Reshaping a minibinder against a bacterial PilZ domain protein

A phenylalanine sits on one of the strands of our target, a bacterial PilZ domain-containing protein, with its ring available to a partner. Around it lie other hydrophobic side chains, bordered by arginines and polar loops. A 63-residue minibinder covers this site with two helices. All structures and binding changes described here are computed, and none has been measured at the bench.

Target sequence: MISLRKSRYRGRVIVGPTHHLLRANRTKSHVGLGEKRRFRRFQAPQNAFALLRGPDGRLGQIIDISRGGLAFRYVGNGGQPKRSFQMDIFLANNGFRLEKVSFRTVSDFEVSKQGLANSVILRRRGVQFDELDQAHVSRLEYFIENYALGAVS

Starting binder: MKKYVIEPKDGFKEIDKEIKDYMQYLVDELNKAIEKNDKRDEKILKAIIETLAENFGYYLKEI

Here is the predicted structure of the unmutated complex.
Amino acid sequence: MISLRKSRYRGRVIVGPTHHLLRANRTKSHVGLGEKRRFRRFQAPQNAFALLRGPDGRLGQIIDISRGGLAFRYVGNGGQPKRSFQMDIFLANNGFRLEKVSFRTVSDFEVSKQGLANSVILRRRGVQFDELDQAHVSRLEYFIENYALGAVS
Amino acid sequence: MKKYVIEPKDGFKEIDKEIKDYMQYLVDELNKAIEKNDKRDEKILKAIIETLAENFGYYLKEI
């Protein structure tokens, strides 16, 4: 499949037909005063994962994703996340991969109260991407356009 | 006492070391839950591990 991967870029065309529309449309607010969310979120496919780089090393299944961030579900032991500042976003059993996406955590909370579990805690982490370079933006928008499911909320 | 390991399905399967390490971490937690006779954690971890393993071409094996 090496030749297919070269041809998939069509000469490294970064700007897709929807790239400009996503940026323009997502900057407008339709949420009351004090707009905080810049980008619409979309449900991720079941085979979408985030791999945190660094000492934490956790793998999470992506729940939703936007141009500005994502949320993922993972198993934790109740400890605080270590400083992880980059993640890889990818589809299992698919060649799509977006590596070294810089981020900061904006939420991390327990999502399961099942039996007030003794040792296993299912957690949800929301992250906000740092400034993305154009290559990252283009691949992220490609992912959302081609693999993400319906809009959430 | 039952114990679990994770193995690649038929044939060689190369995945990121970090992904394999995370699945191994979960398998270790599953085996701890079994040792503690924690049936709820065992059920939850087994389901999670089976889902991850299927996505990455592995399976959970009882030994």
């Amino acid at each position: 499949m090496i030749s297919l991967r070269k041809s998939r870029y069509r000469g490294r065309v970064i700007v897709g037909p929807t790239h400009h529309l996503l940026r323009a449309n997502r900057t407008k607010s339709h949420v009351g005063l004090g707009e905080k969310r810049r980008f619409r979120r979309f449900q991720a496919p079941q085979n979408a994962f985030a791999l945190l780089r660094g000492p934490d090393g956790r793998l999470g299944q992506i729940i939703d994703i936007s141009r500005g961030g994502l949320a993922f579900r993972y198993v934790g032991n109740g400890g605080q996340p270590k400083r992880s500042f980059q993640m890889d976003i990818f589809l299992a059993n698919n060649g799509f991969r977006l590596e070294k996406v810089s981020f900061r955590t904006v939420s991390d909370f327990e999502v399961s109260k099942q039996g007030l579990a003794n040792s296993v805690i299912l957690r949800r982490r929301g992250v906000q991407f740092d400034e993305l370079d154009q290559a990252h933006v283009s691949r992220l928008e490609y992912f959302i356009e081609n693999y993400a499911l319906g809009a959430v909320s | 006492m039952k114990k679990y390991v994770i193995e690649p399905k038929d044939g060689f399967k190369e995945i990121d070391k970090e992904i394999k390490d995370y699945m191994q971490y979960l398998v270790d937690e599953l085996n701890k839950a079994i040792e503690k006779n924690d049936k709820r954690d065992e059920k939850i971890l087994k389901a999670i591990i089976e889902t991850l393993a299927e996505n990455f071409g592995y399976y959970l094996k009882e030994i």

That phenylalanine is F49, and the binder's second helix meets it with L52, N55 and F56. The first helix lies over the target's L51, L59, F90 and V75. Each mutant is compared with the template, meaning the best design so far. Mutations are always in the binder.

Q: D41, on the second helix, hydrogen-bonds to the target's S119. What does D41->S do?

A: Predicted binding is stronger, and D41->S enters the template. The serine only grazes the target's S119 and V120, while the binder's D38 picks up a hydrogen bond to S119. A small, neutral side chain may sit more easily against this loop than a carboxylate, which is costly to shield from water.

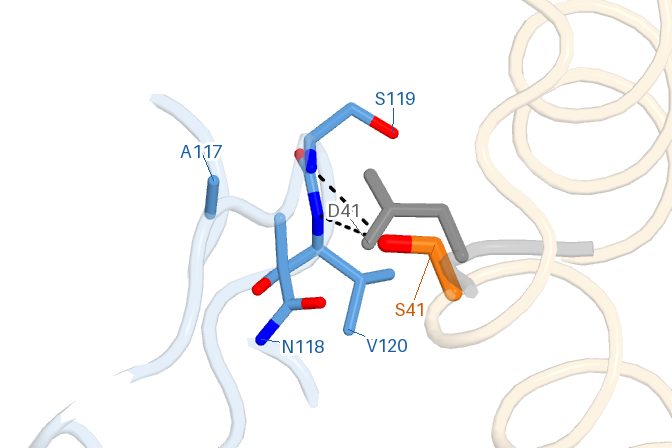
D41->S beside the target's N118, S119 and V120, with the old side chain in gray, the new one in orange and target residues in blue. In every panel, a dashed line is a polar contact in that particular model; a bond that most other predictions lack is treated as absent in the text.

Q: Y22, on the first helix, rests on the target's R58 and L59 and hydrogen-bonds to the backbone of V75. How does Y22->W fare?

A: Predicted affinity decreases sharply, and the model cannot place the binder with confidence. There are no reliable contacts to read, but tryptophan is bulkier and cannot put a polar group where the tyrosine hydroxyl sits.

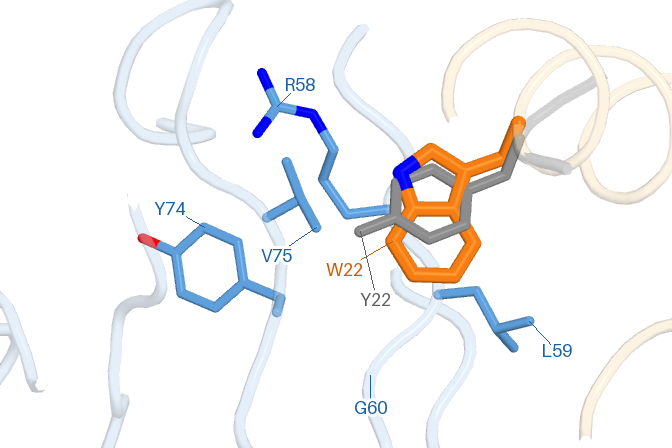
Y22->W with the target's R58, L59, Y74 and V75.

Q: What about Y22->M, which puts a flexible chain in place of the ring lying on R58 and L59?

A: This mutant is predicted to bind much more weakly, again with an uncertain pose. Methionine is no bulkier than tyrosine, so crowding is an unlikely explanation. Hydrophobic contact without a polar partnership may be too little here.

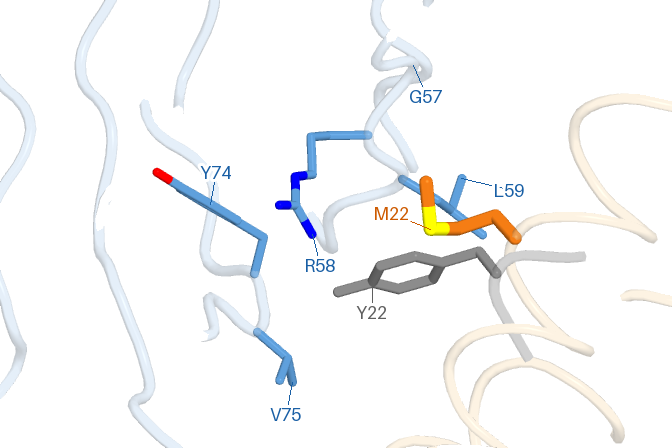
Y22->M with the target's G57, R58, L59 and V75.

Q: E18, also on the first helix, just brushes the target's L51. What happens with E18->M?

A: The modelled interaction gets weaker, so E18 stays. Methionine packs against the target's L51 and R53, and that added contact does not explain the loss. One possibility is that a negative charge suits this arginine-rich edge better.

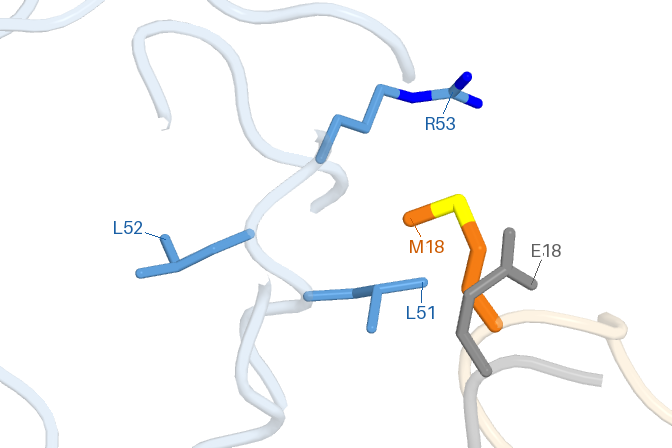
E18->M near the target's L51, L52 and R53.

Q: Y22->P replaces the tyrosine that spans the target's R58, L59 and V75 with a small, rigid ring. What is the effect?

A: It is predicted to be very damaging. The binder shifts, with proline against the target's L51, R58 and L59. The binder's Y25 and E29 reach the target's N77, but I19 loses its contact with L59, and N55 comes away from N47 and F49. Proline lacks the backbone NH that a helix needs, so a distorted first helix is a plausible cause.

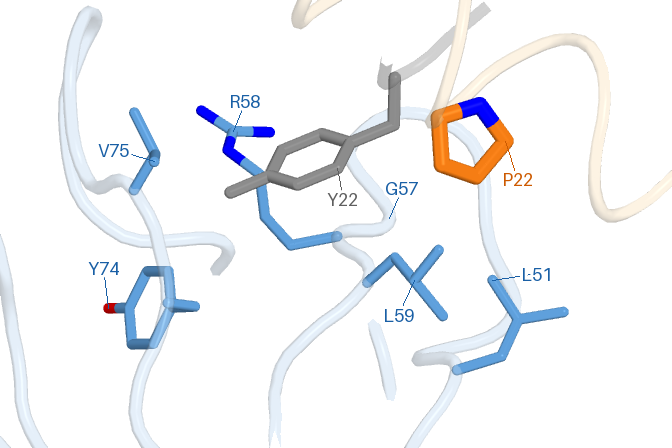
Y22->P among the target's L51, R58, L59 and V75.

Q: Farther along that helix, E29 makes only faint contact with the target's N77 and S119. Does E29->L change anything?

A: Predicted binding is essentially unchanged, and the template keeps E29. The leucine only skims the target's V75, probably too lightly to matter.

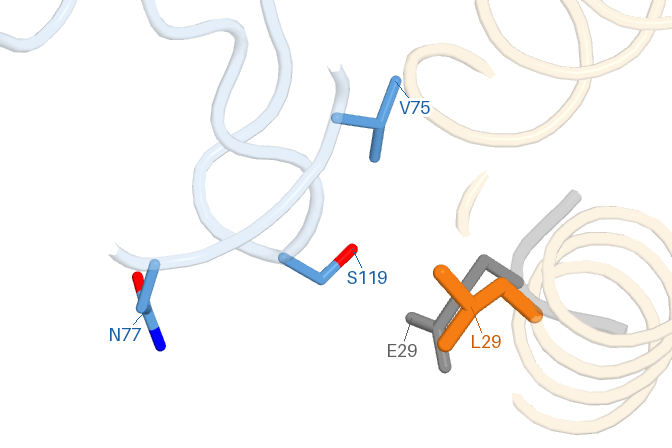
E29->L near the target's V75, N77 and S119.

Q: R40, on the second helix, leans on L116 in a target loop. How does R40->L compare?

A: Predicted affinity falls steeply. Leucine still packs on L116 and also reaches the target's Q114, so the contacts offer no explanation. Arginine's long stem and water-friendly tip may simply suit this spot better.

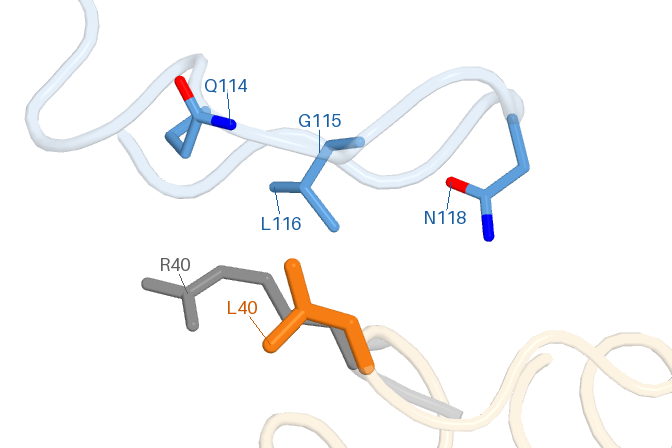
R40->L beside the target's Q114, G115, L116 and N118.

Q: L26, on the first helix, sits against the target's V75. What comes of L26->Q?

A: Predicted binding is far weaker, and no dependable pose emerges. Glutamine is similar in size, but valine's side chain offers its amide no hydrogen bond. This position likely needs to be hydrophobic.

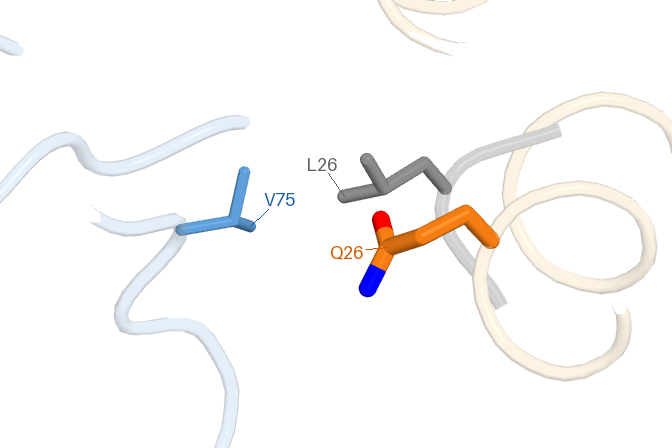
L26->Q next to the target's V75.

Q: Y22 contacts the target's R58, L59 and V75, while N55 lies against N47, F49 and A92. What does Y22->I + N55->Y do?

A: The modelled interaction gets much weaker, and the binder's placement is uncertain. Isoleucine gives up the hydrogen bond at position 22, and tyrosine adds considerable bulk at 55. Either could be responsible, as neither is tested alone.

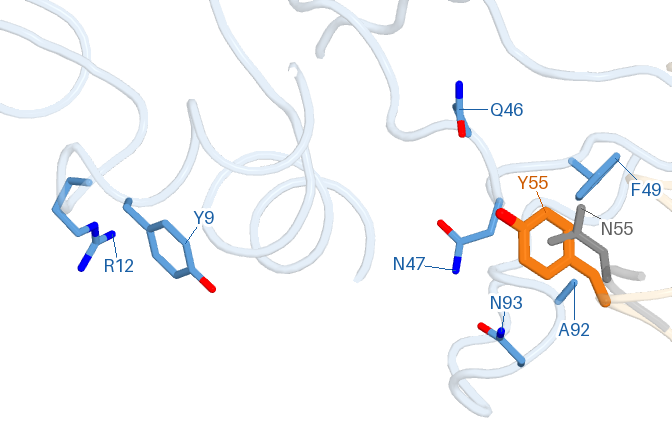
The N55->Y mutation with the target's N47, F49, A92 and N93.

Q: D16, in the loop before the first helix, forms a salt bridge with the target's R97. What does the longer side chain of D16->E bring?

A: Predicted affinity increases, and D16->E is carried forward. The salt bridge remains, and the extra methylene may let it form with less strain. The hydrogen bond from the binder's D38 to S119 disappears, which suggests that it is dispensable.

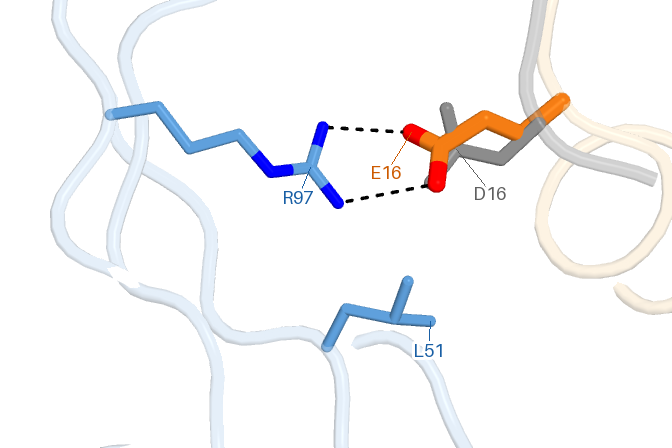
D16->E with the target's L51 and R97.

Q: In this template, E18 packs against the target's L51. How does E18->F turn out?

A: The mutant is predicted to bind far more weakly, with no trustworthy pose. Both methionine and phenylalanine remove the charge and do worse than glutamate. A rigid ring may be harder to accommodate as well.

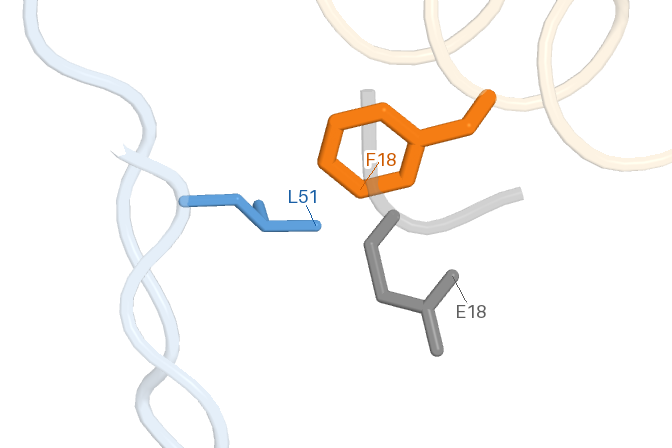
E18->F near the target's L51, with the mutant laid onto the template's pose.

Q: I48, on the second helix, lightly touches the target's V75 and L122. What follows from I48->R?

A: Predicted binding weakens greatly. The arginine packs on both residues and hydrogen-bonds to the target's Q61, and the binder's D38 regains its bond to S119. However, the new positive charge lands close to the target's R73, and that repulsion probably outweighs the gains.

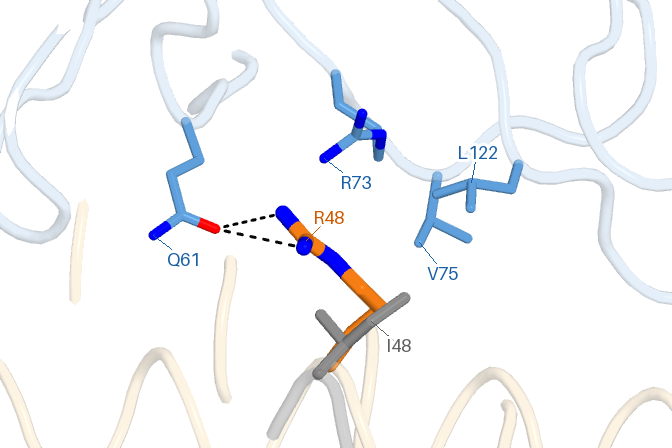
I48->R among the target's Q61, R73, V75 and L122.

Q: I19, on the first helix, nestles against the target's L59 and F90. What is the result of I19->R?

A: A large decrease in predicted affinity. The binder moves, leaving the arginine in faint contact with the target's G54, P55 and G57. A few contacts form elsewhere, but the E16 salt bridge to R97 breaks, E18 leaves L51 and Y22 leaves L59. The hydrophobic patch seems unable to accept a long, charged side chain.

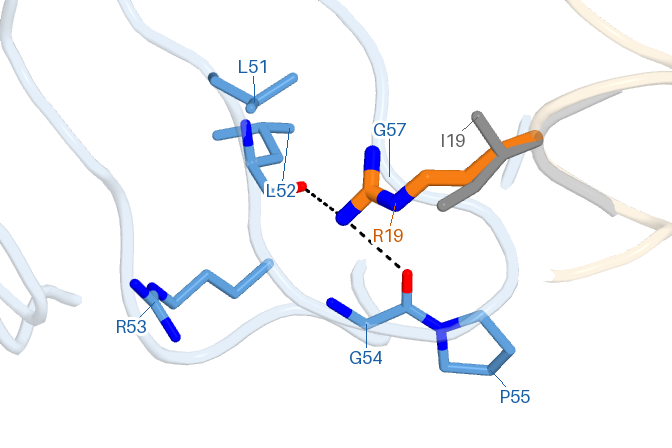
I19->R near the target's G54, P55 and G57, with the old binder laid onto the new pose.

Q: E29 now grazes the target's S119 and V120, and the binder's L52 packs on F49. How does E29->L + L52->Y fare?

A: The pair is predicted to be advantageous, and both mutations join the template. Y52 keeps the F49 contact, adds packing on the target's L59 and hydrogen-bonds to that residue's backbone. L29 only brushes V75. Since E29->L alone made no real difference in an earlier template, the tyrosine is the likelier source of the gain, with a ring for the hydrophobic surface and a hydroxyl for the strand.

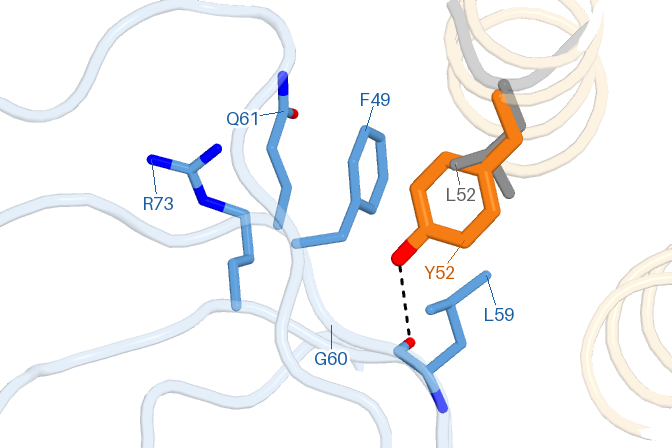
The L52->Y mutation with the target's F49, L59, G60 and Q61.

Q: K3, on the binder's first strand, has no lasting target contact, and T51, on the second helix, just reaches the target's Q61. What about K3->R + T51->I?

A: The pair is predicted to be tolerated, with no clear gain, and is not kept. R3 makes no steady contact and I51 is still only at the fringe of Q61, so the interface changes little.

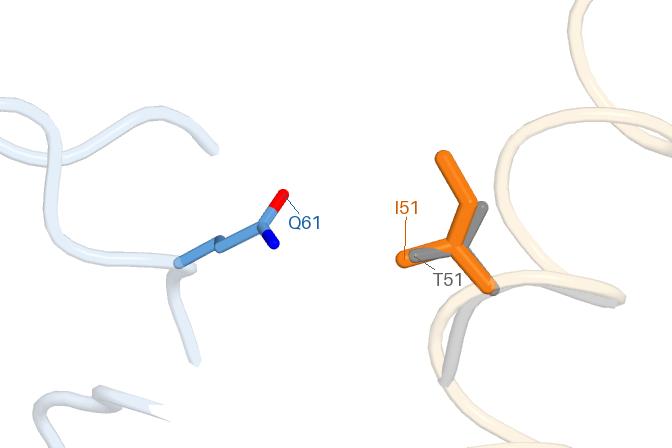
The T51->I mutation next to the target's Q61.

Q: E35, on the first helix, makes no steady contact with the target. What does the charge reversal E35->K do?

A: The modelled interaction stays about the same, and so does the template. Lysine finds no regular partner either, so this position is probably too remote for its charge to count.

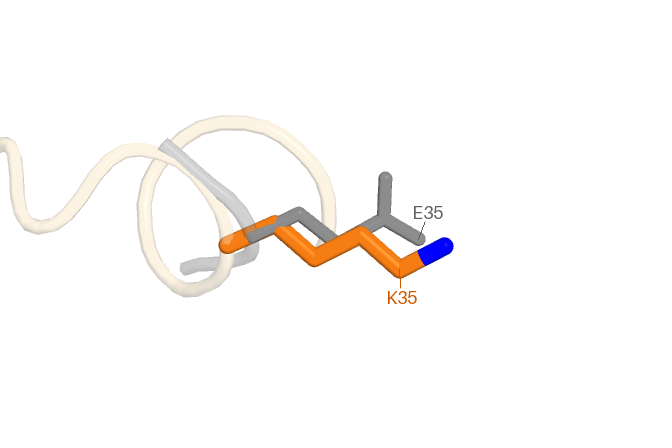
E35->K, with no target residue close enough to be drawn.

Q: R40 now rests on the target's Q114, while Y52 packs on F49 and L59 and bonds to the L59 backbone. What happens with R40->L + Y52->S?

A: Predicted binding is much weaker, and the pose becomes unreliable. Serine is too short to fill the tyrosine's space, but R40->L was already predicted to be very damaging alone, so the cost of Y52->S cannot be separated out.

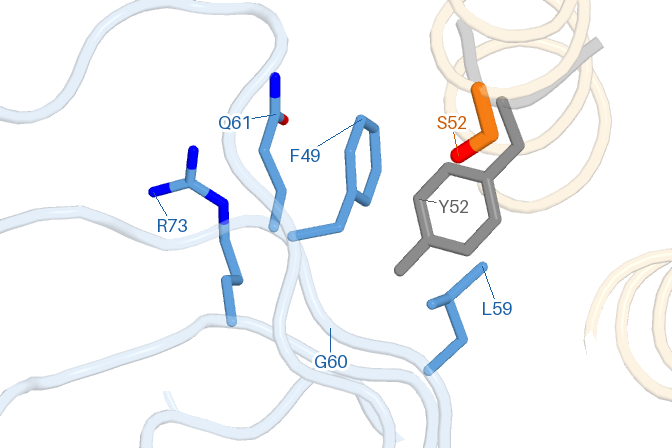
The Y52->S mutation with the target's F49, L59, G60 and Q61.

Q: Y22 still lies on the target's R58 and L59 and hydrogen-bonds to the backbone of V75. How does Y22->E compare?

A: It is predicted to bind more tightly and becomes the template. Glutamate gives up the V75 bond but keeps the packing on R58 and L59 and forms a salt bridge with R58. The binder's Y25 also settles onto R58, and I48 onto L122. The likely lesson is that position 22 benefits from a well-placed polar partnership, which tyrosine and glutamate make in different ways. The other replacements were tested in an earlier template, so the background may matter too.

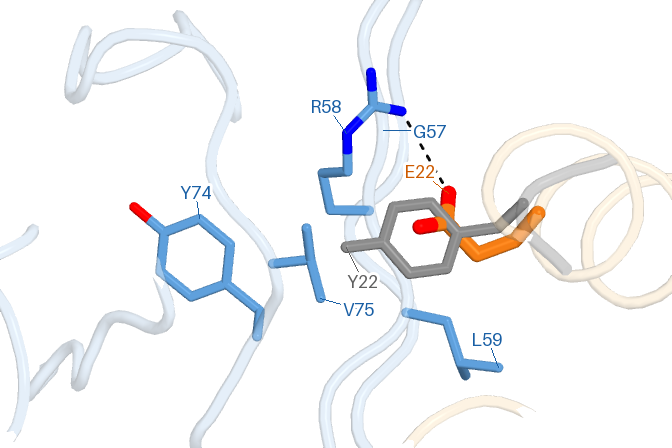
Y22->E with the target's R58, L59, Y74 and V75.

The best design overall carries D16->E + Y22->E + E29->L + D41->S + L52->Y. Its predicted binding is far stronger than that of the starting binder, and its interface is modelled with confidence.

Final binder: MKKYVIEPKDGFKEIEKEIKDEMQYLVDLLNKAIEKNDKRSEKILKAIIETYAENFGYYLKEI

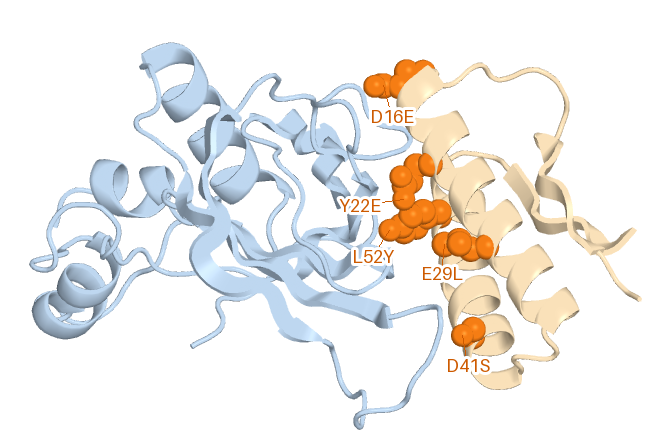
The whole final complex, with the target in pale blue, the binder in pale orange and the side chains that differ from the start as orange spheres.

For this target, the predictions favor a hydrophobic center. The binder's I19, Y52 and F56 together cover the target's F49, L59 and F90, with Y52 adding a backbone hydrogen bond, while L26, L45 and I48 cover V75, V120 and L122. N55 borders F49 and bonds through its backbone to N93. Of these positions, 45 and 56 are never varied, so their role rests on modelled contacts alone.

Around that center, the predictions favor glutamates at 16 and 22 to pair with the target's R97 and R58, glutamate kept at 18, arginine kept at 40 and a small serine at 41. Positions 3, 29, 35 and 51 appear forgiving. The changes they disfavor are polar or charged side chains at 19 and 26, a positive charge at 48 near the target's R73, proline at 22, and hydrophobic replacements at 18, 22 and 40, even where these add contact.